# Designing a minibinder against TsaE

Our target is the tRNA threonylcarbamoyladenosine biosynthesis protein TsaE, from Bacillota.

Target sequence: MEIWLKDAGATRKLGEELAGILNPGDILILNGELGAGKTTLTQGLAQGLGVTTPVTSPTFTLIQEYRGRYPLYHIDLYRLEDPEAMLDLGLEEYFGGEGITVVEWGGRLDPYLPPAFLEIKLEYAPEGRRAIIKARGPAYERVLEELKKIVGPGG

Starting binder: RKEEIREFLRRAREKYRKELEKLNSAEEKRAFFFKYVLPEFKKEFPDYPTAIISPEDYPKYPELVPSPEETKRYLNNWKLFMRFLRVLRE

Here is the predicted structure of the unmutated complex.
Amino acid sequence: MEIWLKDAGATRKLGEELAGILNPGDILILNGELGAGKTTLTQGLAQGLGVTTPVTSPTFTLIQEYRGRYPLYHIDLYRLEDPEAMLDLGLEEYFGGEGITVVEWGGRLDPYLPPAFLEIKLEYAPEGRRAIIKARGPAYERVLEELKKIVGPGG
Amino acid sequence: RKEEIREFLRRAREKYRKELEKLNSAEEKRAFFFKYVLPEFKKEFPDYPTAIISPEDYPKYPELVPSPEETKRYLNNWKLFMRFLRVLRE
Repeated sequence: MEIWLKDAGATRKLGEELAGILNPGDILILNGELGAGKTTLTQGLAQGLGVTTPVTSPTFTLIQEYRGRYPLYHIDLYRLEDPEAMLDLGLEEYFGGEGITVVEWGGRLDPYLPPAFLEIKLEYAPEGRRAIIKARGPAYERVLEELKKIVGPGG
Repeated sequence: RKEEIREFLRRAREKYRKELEKLNSAEEKRAFFFKYVLPEFKKEFPDYPTAIISPEDYPKYPELVPSPEETKRYLNNWKLFMRFLRVLRE
């Protein structure tokens, strides 16, 4: 599934819409170049969950917890050079619980990716951004179906 | 129960130390864990929900593709495997 995002507002709105679709225990893996909108999408998701504190990329802590309707675990792996380092941090403990987990630069978990997740790749486009959204496992196909009802290419 | 699981994983590491030292990749370690360690885990913790398959394997084993409800069990197995890998690094 591909979605055109004309500006940062559209990226934030996609995050807000995901907040209405994702369930506790769901995992969102965000990939894309620096400045492609991963944190903006996460901010939209947090807003849709009712998070009232500022949401910023967790540069030094790697992990930030927010509280809205559910916990939101915001992980940023930009600084993770070696996937073996995630093992030392115990990152798996932030997955599949009572909150939603968002992993920026989540491709860096390879070869230790979780068995199911929603994957969003944000790419630069001539005008704005493009989001490529994939369901990794049957549990996340529902998310794509719900998104198509809301954002569909032709309206 | 968390401490009991950690001790089991340490015992499994010691039991299979020589075999594990021959494995070079995450995929080899994953295959070994699911084939040899997890069945022993199920015997010791029979009420722990375990179902094991990765998304890359879904096309090969369509009968093992989890329902949305079963996906939590698959994630728990992944978490157990990650904990085992961490024990291997101690």

None of these binders has been made or tested; every structure and outcome is a prediction.

## Along the binder's third helix

We begin with R89D, and predicted binding weakens against the starting design, our template. The binder's R89 packs against the target's E84 and L87 and forms salt bridges with E84 and D88. Aspartate yields no reliable pose, but we can infer that a negative charge is unwelcome beside two acids.

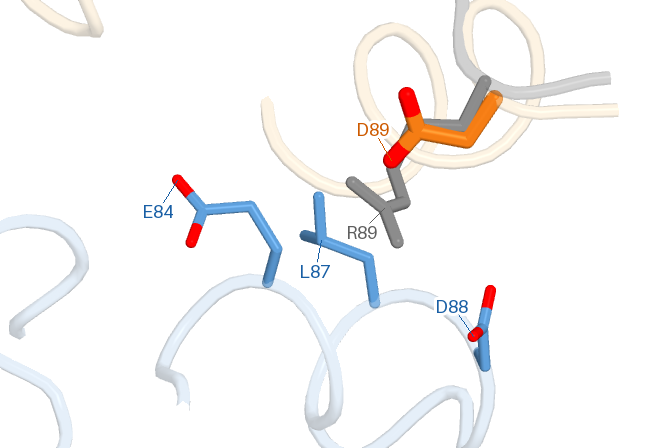
R89D beside the target's E84, L87 and D88, with the old side chain gray, the new one orange and target residues blue. In every panel, a dashed line is a polar contact in that particular model; the discussion ignores those that don't recur across predictions.

If Y74N is engineered into the template, the target is expected to find it a looser partner. The tyrosine rests on the target's P115, and aromatic rings pair well with proline. Small, polar asparagine probably cannot replace that surface, though its pose is too uncertain to say.

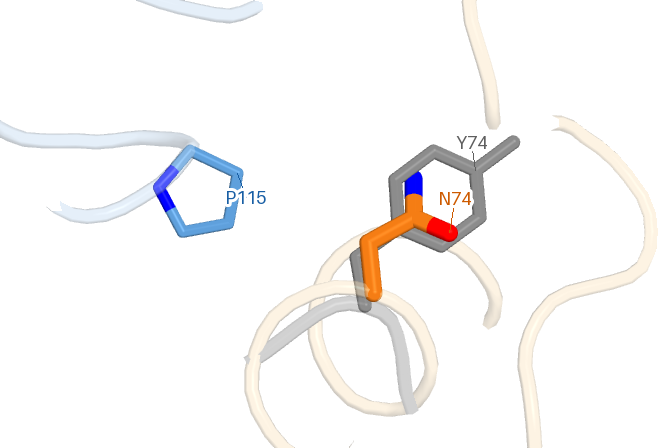
Y74N with the target's P115.

## Around the target's Y112

Predicted affinity following A26I turns out about the same. Both side chains, on helix 2, touch the target's P111 and Y112. The binder's W78 gains packing on Y112, while its R30 loses a hydrogen bond to the P111 backbone, so the changes may cancel. We keep alanine.

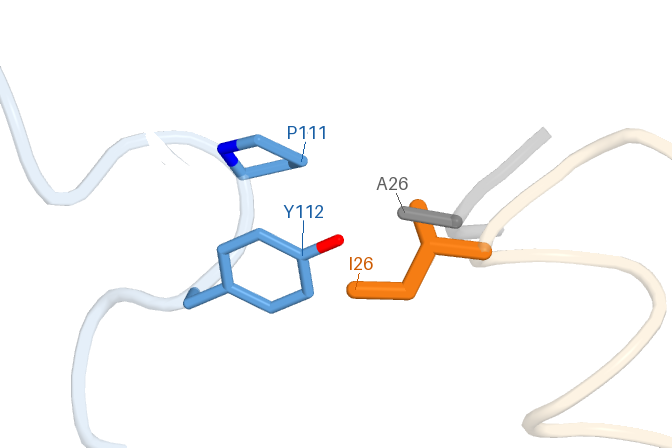
A26I with the target's P111 and Y112.

With W78R, modelled binding weakens sharply. This helix 3 tryptophan lies against the target's E92, F95, L113, P114 and P115, and hydrogen-bonds to the backbone of Y112 and L113. Arginine leaves no trustworthy pose. A flexible, charged chain seems a poor replacement for a broad ring in this largely nonpolar site.

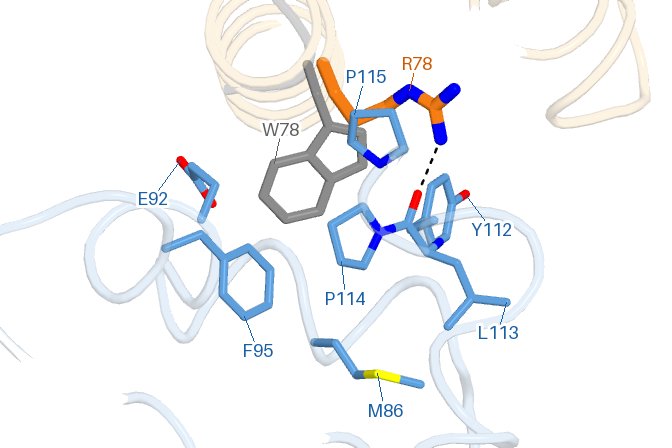
W78R among the target's M86, E92, F95 and Y112 through P115.

## Helix 3 near the target's E92

Put R83I into the template, and the target should find it an essentially unchanged partner. The salt bridge to the target's E93 disappears, and isoleucine only grazes E92. That bridge apparently adds little, but with nothing gained, arginine stays.

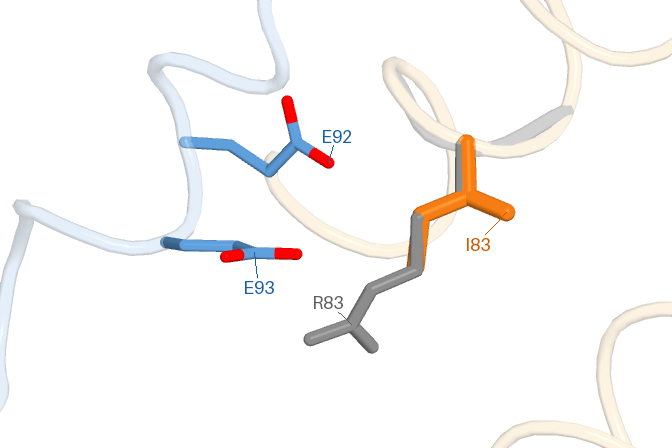
R83I with the target's E92 and E93.

Computed affinity following M82I turns out higher. Isoleucine keeps methionine's contacts with the target's L87, E92 and Y112, and adds M86. Nearby, the binder's K79 now packs on F95 and its R83 pairs with E92. Farther off, its Y58, V65 and P68 lose contacts with the P115 backbone, P138 and A139, respectively. A compact, branched side chain may seat this part of the helix well enough to outweigh those losses. M82I joins the template.

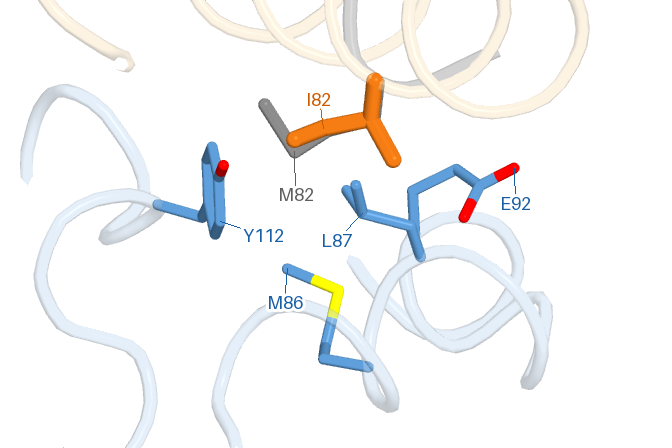
M82I with the target's M86, L87, E92 and Y112.

With I82W, predicted binding weakens. Tryptophan gives up the target's M86 but reaches L91 and L109, while still touching L87, E92 and Y112. Notice that reaching more residues need not help. The contacts alone don't explain the loss, though the ring may be too bulky here. We stay with isoleucine.

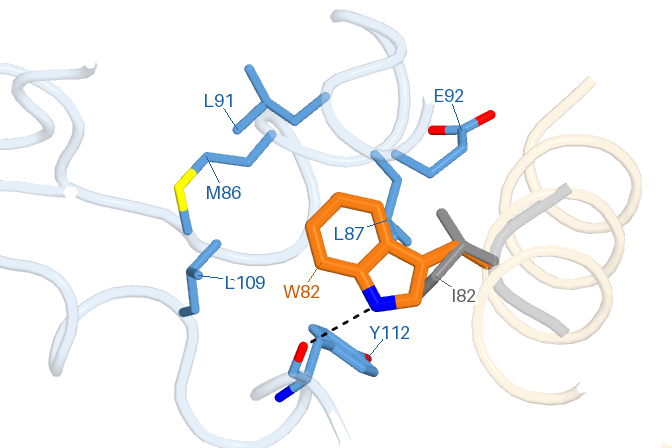
I82W among the target's M86, L87, L91, E92, L109 and Y112.

Build in K79Q, and the target is predicted to hold the binder about as tightly as before. Glutamine keeps lysine's packing on the target's E92 and hydrogen bond to the F95 backbone, but trades packing on F95 for a bond to the E92 backbone. The binder's K72 gains a backbone bond to G96, and its R83 loses the bridge to E92. Positive charge looks optional at 79, though the template retains lysine.

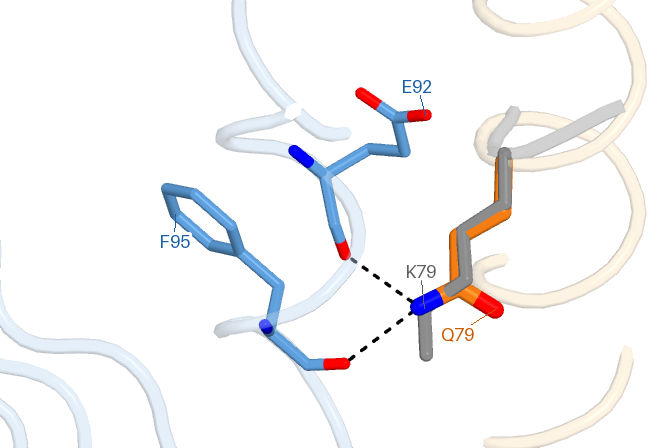
K79Q with the target's E92 and F95.

Modelled affinity following R83E turns out roughly unchanged. We lose salt bridges to the target's E92 and E93 and put a like charge near E92, while the binder's K79 and R89 adjust their contacts. You might expect a penalty, and the contacts don't explain its absence. Together with R83I, this suggests a tolerant position. Arginine remains.

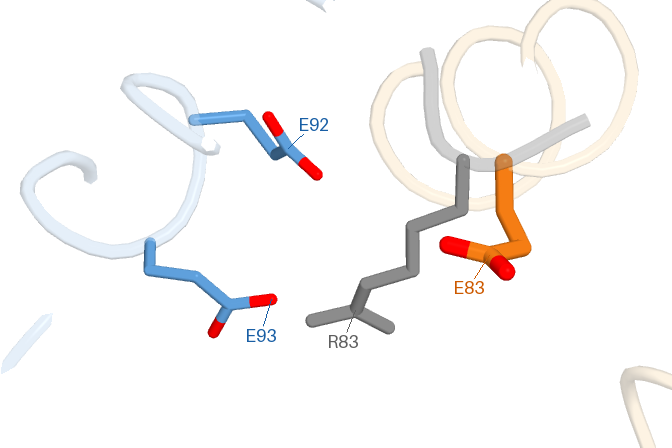
R83E with the target's E92 and E93.

With W78I, predicted binding falls steeply, and no dependable pose emerges. Isoleucine is hydrophobic, but it cannot span the target's surface from F95 to P115 as tryptophan does, and its side chain makes no hydrogen bonds. Taken with W78R, this suggests that the ring's shape and its hydrogen bonding both matter.

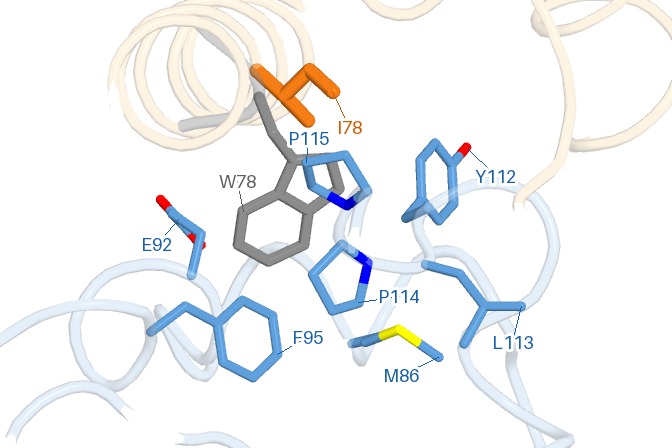
W78I among the target's M86, E92, F95 and Y112 through P115.

## Facing the target's prolines

If P62S goes into the template, the target is expected to find it a much tighter partner. The proline, in the loop before helix 3, makes no steady contact, and serine only brushes the target's P115. The changes lie further along: the binder's V65 gains P115 and its P68 gains P138 and A139, while its P66 leaves P138. Removing proline's backbone constraint plausibly lets the loop settle against the target. We carry P62S forward.

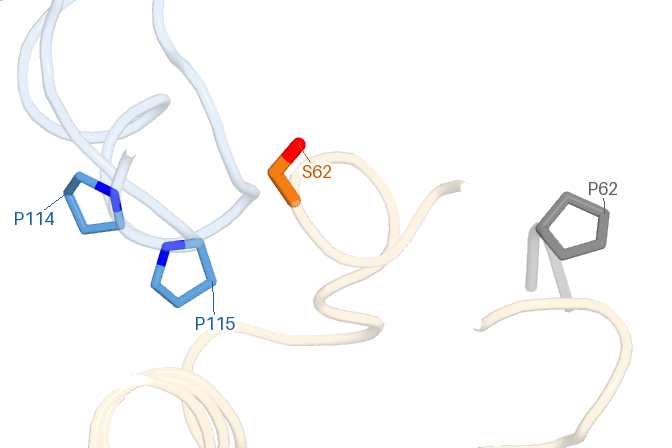
P62S near the target's P114 and P115, with the old binder laid onto the new pose.

Computed affinity following R30I turns out lower. From helix 2, arginine hydrogen-bonds to the backbone of the target's P111, whereas isoleucine makes no lasting contact. Reach and a hydrogen-bond donor seem useful here, although A26I lost the same bond without a net cost.

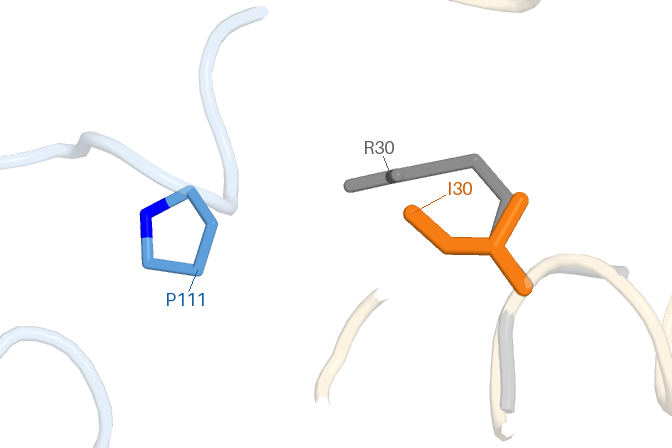
R30I with the target's P111.

With V65L, modelled binding weakens. Valine, in the binder's loop, touches both P115 and P138 of the target. Leucine keeps only P138, and the binder's P68 comes away from P138 and A139. The longer side chain may undo the fit that came with P62S.

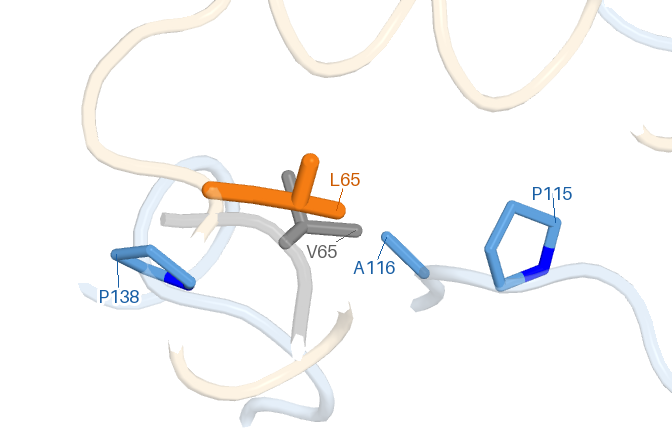
V65L with the target's P115, A116 and P138.

## The target's acidic residues

Introduce R89H, and the target is predicted to find the binder a looser partner. Histidine still packs on the target's E84 and L87 and hydrogen-bonds to E84, but both salt bridges are gone. Shorter and mostly neutral, it supports our inference from R89D that this site favors a long, positive side chain.

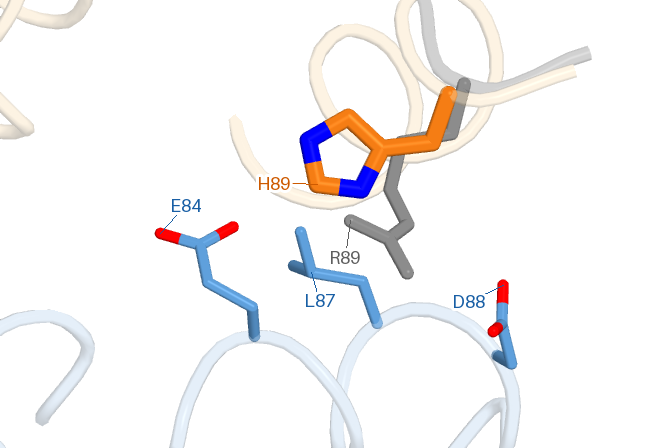
R89H with the target's E84, L87 and D88.

Predicted affinity following K2N turns out lower. The helix 1 lysine forms a salt bridge with the target's E93, and asparagine holds no steady contact. The binder's Y61 gains A116, but its V65 loses P115 and its P68 loses P138 and A139. The cost could come from the missing bridge, the shifted loop, or both.

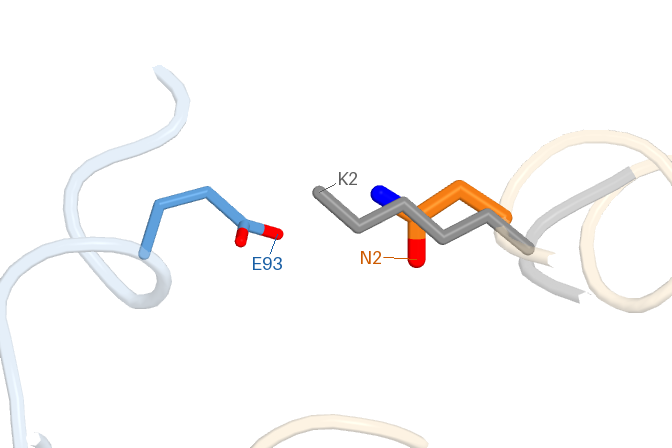
K2N with the target's E93.

## What this target wants

The best design carries M82I/P62S. It has a confidently modelled interface and is predicted to bind far better than the starting binder.

Final binder: RKEEIREFLRRAREKYRKELEKLNSAEEKRAFFFKYVLPEFKKEFPDYPTAIISPEDYPKYSELVPSPEETKRYLNNWKLFIRFLRVLRE

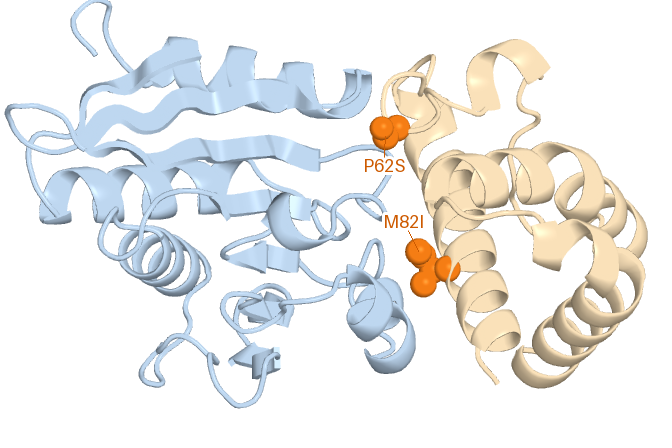
The final complex, with the target pale blue, the binder pale orange and the side chains that differ from the start as orange spheres.

The predictions favor an interface built on helix 3, with tryptophan at 78 against the target's F95 and its Y112 to P115 loop. Beside it, they favor aromatic Y74 on the target's P115, and isoleucine at 82, ahead of methionine or tryptophan, against L87, E92 and Y112. In the binder's loop, serine at 62 and compact valine at 65 appear to help it fit along the target's P115, P138 and A139.

Charge seems to matter selectively. The models prefer the binder's R89 by the target's E84 and D88, its K2 by E93, and its R30 reaching the P111 backbone, while binder positions 26, 79 and 83 tolerate the substitutions tried. They argue against replacing W78, adding bulk at 65 or 82, keeping proline at 62, or putting an acidic or neutral residue at 89.